# Mutational analysis of a nanobody designed against an Lrp/AsnC family regulator

The target was an Lrp/AsnC family transcriptional regulator from Actinomycetes.

Target sequence: GKHAVVIGRSAGVIAGFHAQLDLAALGLPIQALIKVRLGSHNRDEVLRFHAKLAKIPGMLTAFHVAGEDDYLLHVAVASPEVLRDLVLEHINVHRAVRQTETQLVFNVLPGTGPLTATQAQP

Starting nanobody, numbered sequentially rather than by an antibody scheme: QVQLVESGGGLVQAGGSLRLSCAASGSISSINRYGWYRQAPGKQRELVAAILSSGRTNYADSVKGRFTISRDNAKNTVYLQMNSLKPGDTAVYYCNLITIDGTRSNKYWGQGTQVTVSS

This is the structural model for those sequences.
Amino acid sequence: GKHAVVIGRSAGVIAGFHAQLDLAALGLPIQALIKVRLGSHNRDEVLRFHAKLAKIPGMLTAFHVAGEDDYLLHVAVASPEVLRDLVLEHINVHRAVRQTETQLVFNVLPGTGPLTATQAQP
Amino acid sequence: QVQLVESGGGLVQAGGSLRLSCAASGSISSINRYGWYRQAPGKQRELVAAILSSGRTNYADSVKGRFTISRDNAKNTVYLQMNSLKPGDTAVYYCNLITIDGTRSNKYWGQGTQVTVSS
Repeated sequence: GKHAVVIGRSAGVIAGFHAQLDLAALGLPIQALIKVRLGSHNRDEVLRFHAKLAKIPGMLTAFHVAGEDDYLLHVAVASPEVLRDLVLEHINVHRAVRQTETQLVFNVLPGTGPLTATQAQP
Repeated sequence: QVQLVESGGGLVQAGGSLRLSCAASGSISSINRYGWYRQAPGKQRELVAAILSSGRTNYADSVKGRFTISRDNAKNTVYLQMNSLKPGDTAVYYCNLITIDGTRSNKYWGQGTQVTVSS
């Protein structure tokens, strides 16, 4: 409720607020996760790629991950052609990038989060 | 695996022309983009021209009207026609291609060919 929101902001636990956007209504009905594998490259090229992530068209969230891939990019675009062009012209243009793998997102299912109250047992 | 071999570089006088070729060989899936890049000593590699599978092209401002990218799909070869060459065009020119096979993209580079433009 409003009381919990006020306490969270004052204690620094709540970093902020934002609207939940209807991406389809904004003309961006196609969501994808793009896995990015970086190649053999120097530190400066990696830093240049990292610095440009937020500016990639359609970018929702970028994750720097462990494992065989280096980044996961969550994007929203208007069409499959725009998605293909995003991969070709806005991701692979970076010298650090060697390979990508694109997965369509059918649904985004939010979790209940860490503030879910414990249900009392009868 | 895909291998790229550039050819057609060399020494040319300012105002002259060169035609670069880049042949792709090996296990080639669908080629979705060819690109020509160049790198002068002490500078970062920069895009010169690209051509997509749709036929759409993109050129650096410094070469518009002087350079033309084209391709021969039957030979898996991309060309760069360079006219009205200037000393500032001196660089190693690299061919690049991007394949998309299903959901996966892969990027490949050639070893480069030297272009030197003398005044």

All structures and outcomes described here were predicted computationally, and none was tested by experiment.

## 1. R to K at position 104

The variant with R to K at CDR3 position 104 was predicted to keep about the affinity of the starting design. R104 had lain against target Q99 and formed a salt bridge with target E101. The shorter lysine only packed against E101, and binder T103 lost its hydrogen bond to that residue. These polar contacts apparently mattered little, and the starting sequence remained the working design.

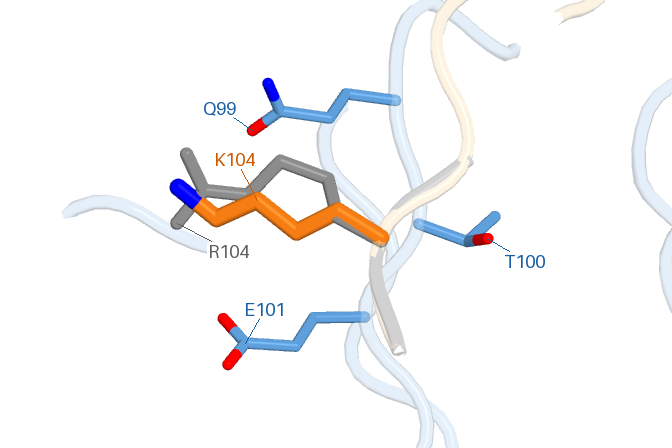
R to K at position 104, with the old side chain in gray, the new in orange, and target Q99, T100 and E101 in blue. Here and below, any dashes link polar atoms that lie close in one sampled model; the description keeps to bonds found in a majority of the models.

## 2. S to T at position 105 and K to Q at position 107

Changing S to T at position 105 and K to Q at position 107, both in CDR3, seemed to help predicted binding. T105 kept serine's hydrogen bonds to target N92 and T100, including the backbone pairing with the target strand. Q107 still bonded to the backbone of target H94, V97 and R98 but lost contact with N92. Binder W109 gained contact with target R95, while binder R33 and I98 left target L88 and binder R56 lost its salt bridge to target D85.

Threonine's preference for strands, or the removal of a positive charge near target R95 and R98, may have contributed, but the effects were not separated. Both mutations entered the working design.

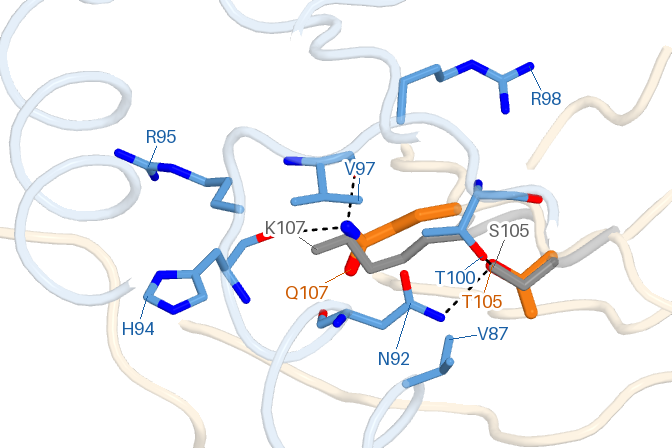
S to T at position 105 and K to Q at position 107, with target N92, H94, V97, R98 and T100.

## 3. I to M at position 98 and T to M at position 105

In terms of predicted binding, I to M at CDR3 position 98 with T to M at position 105 was a large step backward. M98 touched target N92, as isoleucine had. M105 kept the backbone pairing with target T100 but traded its side-chain hydrogen bonds for contact with target L88, from which binder N32 and I100 withdrew. Leaving polar target groups without a partner may have been costly, although either methionine could have been responsible. Neither was retained.

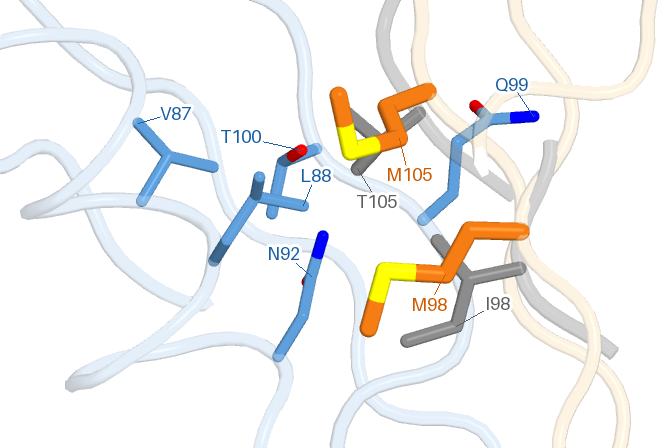
I to M at position 98 and T to M at position 105, with target L88, N92 and T100.

## 4. N to W at position 32

The variant with N to W at CDR1 position 32 was predicted to gain affinity. Asparagine had reached only L88 on the target helix, whereas tryptophan covered L88, E89 and V93. Its broad ring probably buried more of this partly hydrophobic surface. W32 joined the working design.

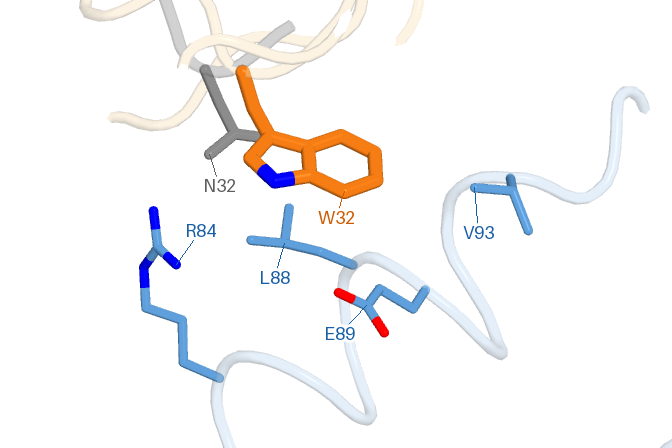
N to W at position 32, with target L88, E89 and V93.

## 5. I to L at position 100 and N to K at position 106

Changing I to L at position 100 and N to K at position 106, both in CDR3, seemed to hurt predicted binding severely. Binder I100 had rested on target L88, but leucine only grazed target R84. K106 replaced a hydrogen bond to target Q99 with packing. The nanobody shifted, with its W32 moving from target E89 to R84 and its R33 meeting target L88. Altered branching at position 100, or added positive charge near target R98, could have caused the decline. Both mutations were discarded.

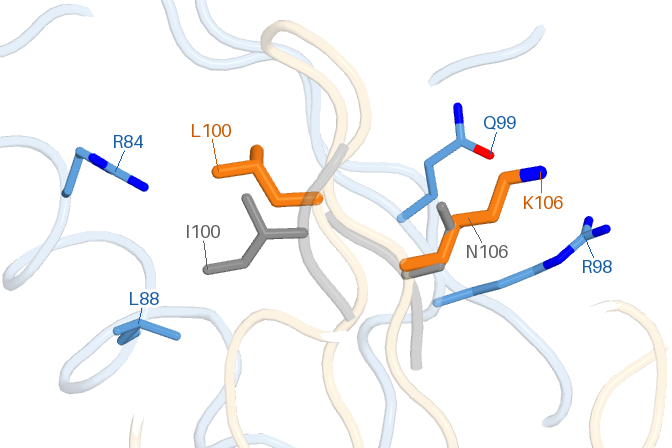
I to L at position 100 and N to K at position 106, with target R84, L88, R98 and Q99.

## 6. I to V at position 98

For modelled binding, I to V at position 98 was a step backward. Valine kept contact with target N92 and added L88, binder Q107 also met N92, and binder W32 exchanged target E89 for R84. These contacts did not clearly explain the loss, though the smaller side chain may have filled the space less well. The working design kept I98.

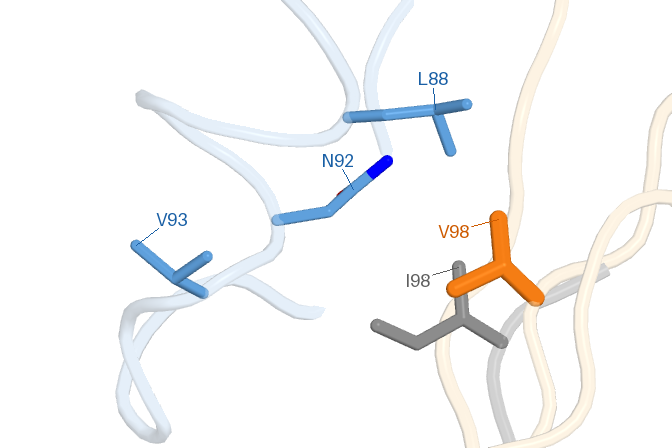
I to V at position 98, with target L88, N92 and V93.

## 7. W to N at position 32 and I to L at position 100

The variant with W to N at position 32 and I to L at position 100 was predicted to lose affinity. N32 kept target L88 but gave up E89 and V93, and L100 lost isoleucine's hold on L88. An extra hydrogen bond from binder T103 to the backbone of target T102 evidently did not compensate. Reversing the gain of variant 4 could alone explain the result, so leucine's share remained uncertain. Neither mutation was kept.

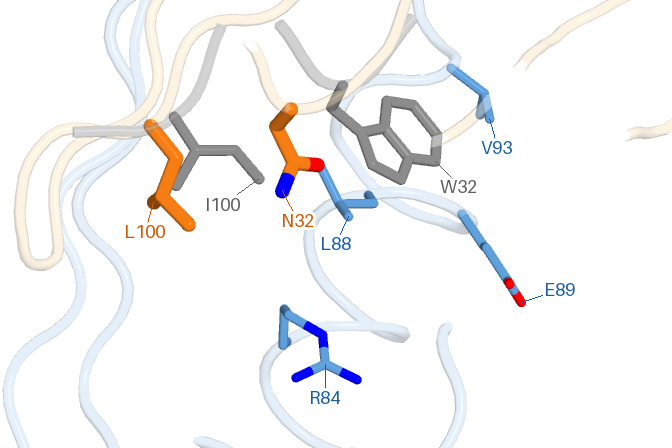
W to N at position 32 and I to L at position 100, with target L88, E89 and V93.

## 8. R to K at position 33 and T to P at position 105

Changing R to K at CDR1 position 33 and T to P at position 105 seemed to hurt modelled binding greatly. Binder R33 had made no stable target contact, whereas T105 had bonded to target N92 and T100. The variant could not be placed reliably on the target. Proline lacks an amide hydrogen and plausibly broke the strand pairing, although a cost from K33 was not excluded. The working design was unchanged.

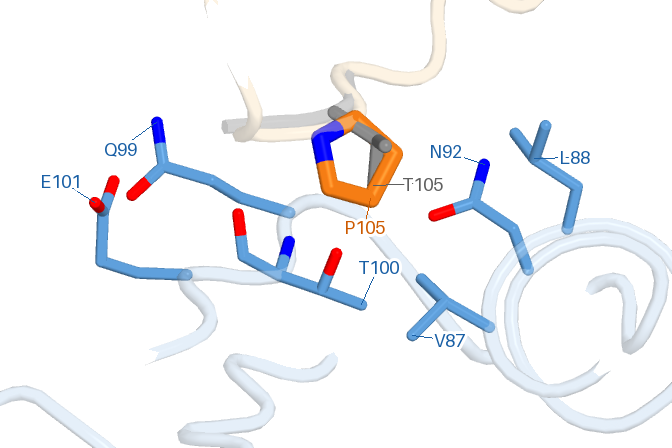
T to P at position 105, overlaid on the working design's pose, with target N92, Q99, T100 and E101.

## 9. N to S at position 106

In terms of predicted binding, N to S at position 106 was neither a gain nor a loss. The hydrogen bond to target Q99 gave way to marginal contacts with target N92, R98 and Q99, suggesting that it was dispensable. N106 stayed in the working design.

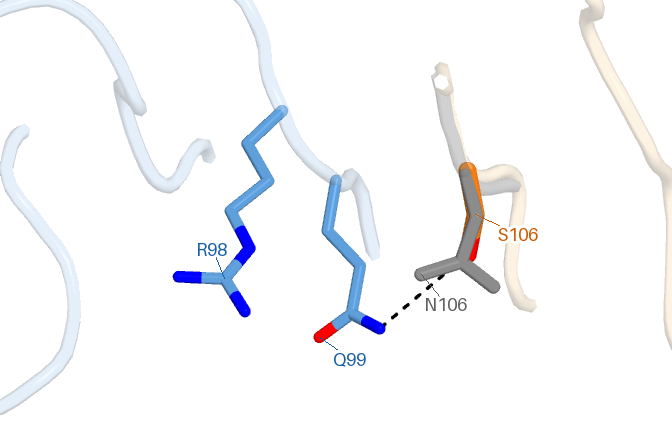
N to S at position 106, with target R98 and Q99.

## 10. W to M at position 32 and T to Y at position 105

The variant with W to M at position 32 and T to Y at position 105 was computed to lose affinity. M32 held target L88 but not E89 or V93. Y105 lay against target V87 and L88 and kept the backbone pairing with target T100, but lost threonine's side-chain hydrogen bonds. Either loss may have outweighed a new salt bridge from binder R56 to target E89 and added packing of binder R104 against target E101. The pair was dropped.

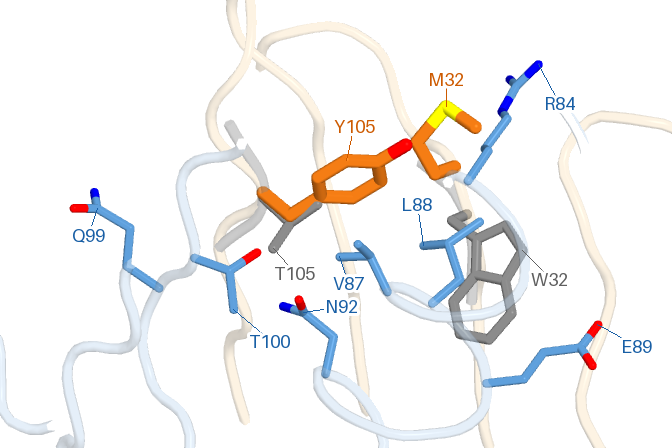
W to M at position 32 and T to Y at position 105, with target V87, L88, E89, N92 and T100.

## 11. N to Y at position 106

Changing N to Y at position 106 seemed to do nothing appreciable to predicted binding. Tyrosine leaned against target Q99 instead of hydrogen bonding to it. Binder R104 shifted its packing from target Q99 to E101, and binder T103 lost its bond to E101. Position 106 thus appeared to tolerate both small and large neutral residues. The mutation was not adopted.

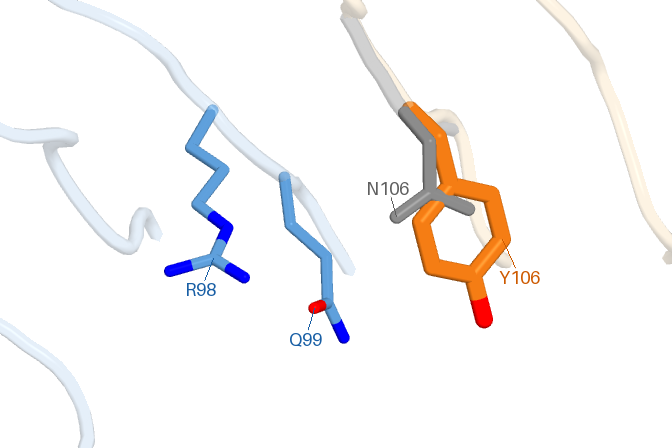
N to Y at position 106, with target R98 and Q99.

## 12. T to S at position 103

For computed binding, T to S at CDR3 position 103 was neither an advance nor a setback. Serine preserved both the hydrogen bond to target E101 and the backbone pairing with target T102, so threonine's methyl group probably added little. The working design kept T103.

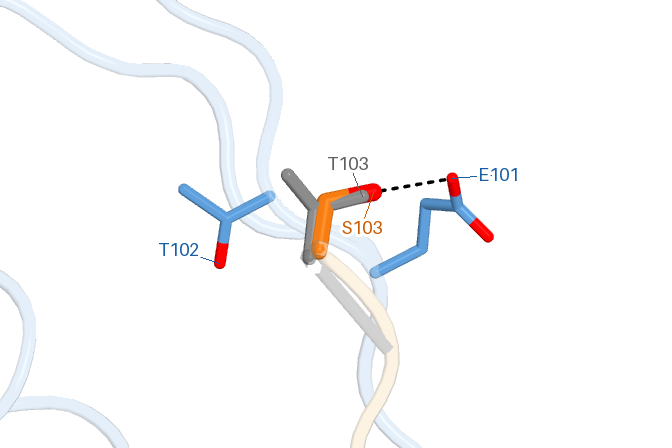
T to S at position 103, with target E101 and T102.

## 13. I to Y at position 98

The variant with I to Y at position 98 was predicted to lose affinity sharply. Isoleucine had sat against target N92, but with tyrosine no reliable binding arrangement emerged. The ring may have been too bulky to fit beside the target helix, and it was rejected.

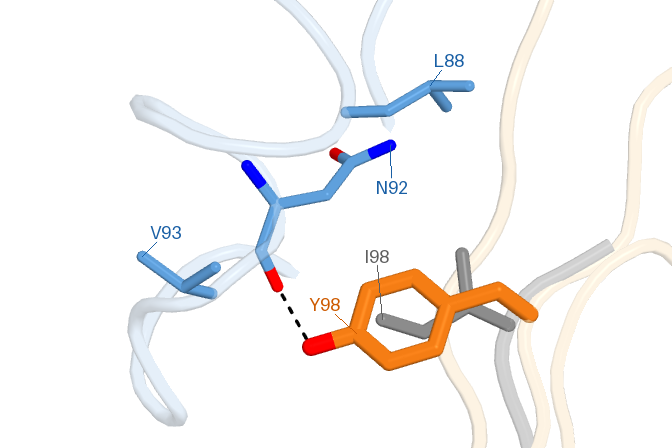
I to Y at position 98, with target L88, N92 and V93.

## 14. W to Y at position 32 and R to L at position 33

Changing W to Y at position 32 and R to L at position 33 seemed to hurt predicted binding badly. The smaller Y32 ring retained target L88 but lost E89 and V93. Neither residue at position 33 touched the target consistently, so the contacts only partly explained so large a decline; arginine might have supported the binder's loops. Neither mutation was carried forward.

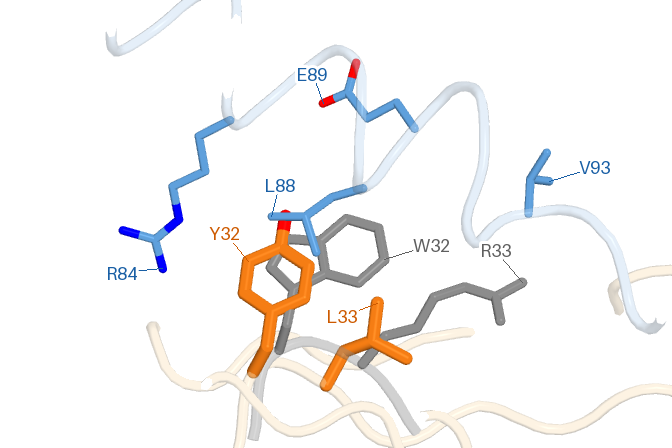
W to Y at position 32 and R to L at position 33, with target L88, E89 and V93.

## 15. T to P at position 105 and N to W at position 106

In terms of modelled binding, T to P at position 105 with N to W at position 106 was a major step backward. The old residues had hydrogen bonded to target N92, Q99 and T100, whereas the variant's placement was too uncertain to assign contacts. As in variant 8, proline probably disrupted the strand pairing, though it was not examined alone. The working design was left as it was.

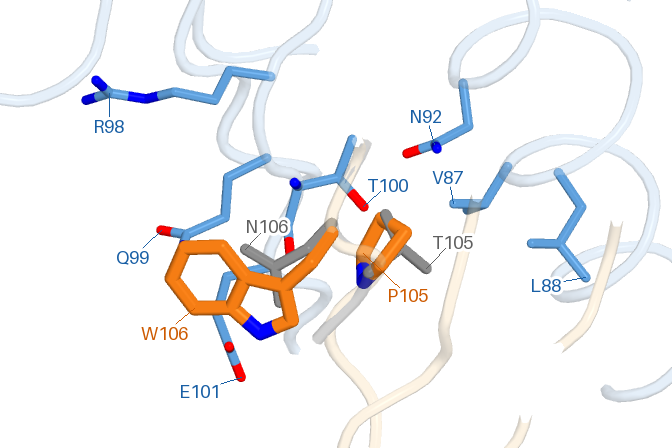
T to P at position 105 and N to W at position 106, overlaid on the working design's pose, with target N92, R98, Q99 and T100.

## 16. I to N at position 98

The variant with I to N at position 98 was predicted to lose affinity. Isoleucine's packing against target N92 dwindled to a faint contact, and binder W32 lost target E89. Together with the earlier variants, this suggested that both the shape and the hydrophobicity of I98 mattered, and it was retained.

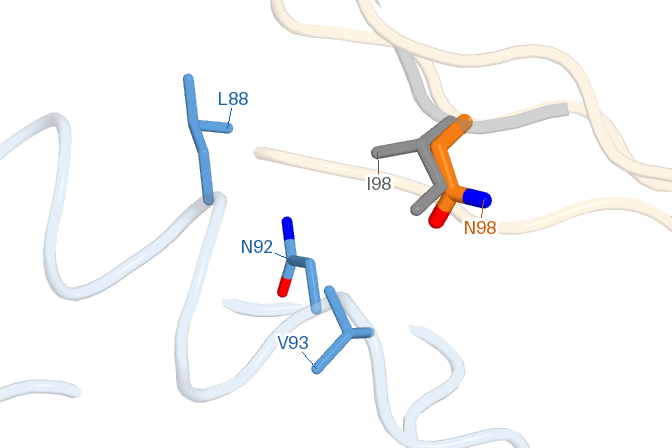
I to N at position 98, with target L88, N92 and V93.

## 17. T to N at position 105

Changing T to N at position 105 seemed to help predicted binding. Asparagine kept the hydrogen bond to target N92 and the backbone pairing with target T100, and added packing against N92. The side-chain bonds to T100 disappeared, as did the bond from binder T103 to target E101. A close polar fit to N92 therefore appeared more valuable than the hydroxyl's bonds to T100. N105 entered the working design.

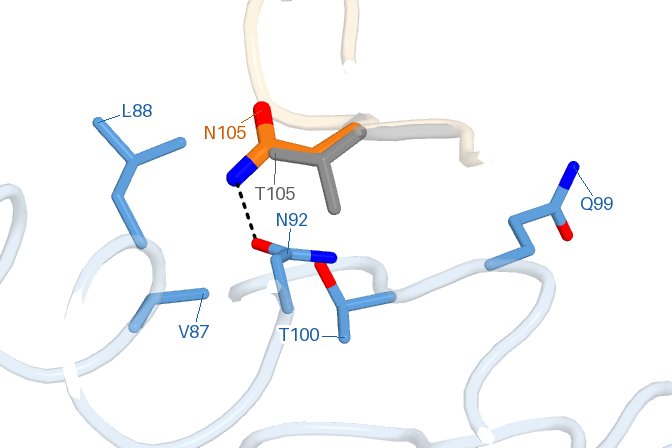
T to N at position 105, with target L88, N92 and T100.

## Final design and target preferences

Variant 17 was the best design overall, with a confidently modelled interface and far better predicted binding than the start. It carried N to W at position 32, S to N at position 105 and K to Q at position 107.

Final sequence: QVQLVESGGGLVQAGGSLRLSCAASGSISSIWRYGWYRQAPGKQRELVAAILSSGRTNYADSVKGRFTISRDNAKNTVYLQMNSLKPGDTAVYYCNLITIDGTRNNQYWGQGTQVTVSS

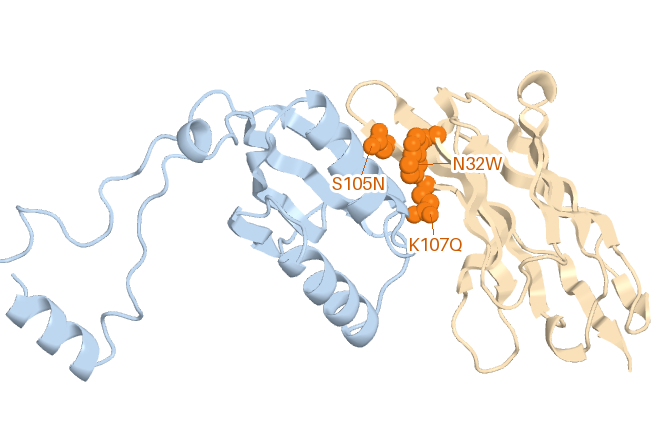
The final complex, with the target in pale blue, the nanobody in pale orange, and side chains that differ from the start as orange spheres.

The predictions favored a binder that paired with the target strand while covering the neighboring helix. Along the strand, binder positions 103, 105 and 107 made backbone hydrogen bonds to target T102, T100 and R98. Position 105 did best with a compact polar side chain that bonded to target N92, especially asparagine. Neutral Q107, adopted as part of a pair, engaged the target backbone at H94 and V97. Over the helix, the predictions favored a large aromatic W32 on target L88, E89 and V93, and a branched, hydrophobic I98 on target N92 and V93.

The binder tolerated serine at 103, lysine at 104, and serine or tyrosine at 106. The predictions argued against smaller, polar or aromatic replacements for I98 and against shrinking W32. On evidence from paired mutations only, they also disfavored proline or bulky residues at 105 and the replacement of binder R33 or I100, which in the final complex rested on target V93 and L88, respectively.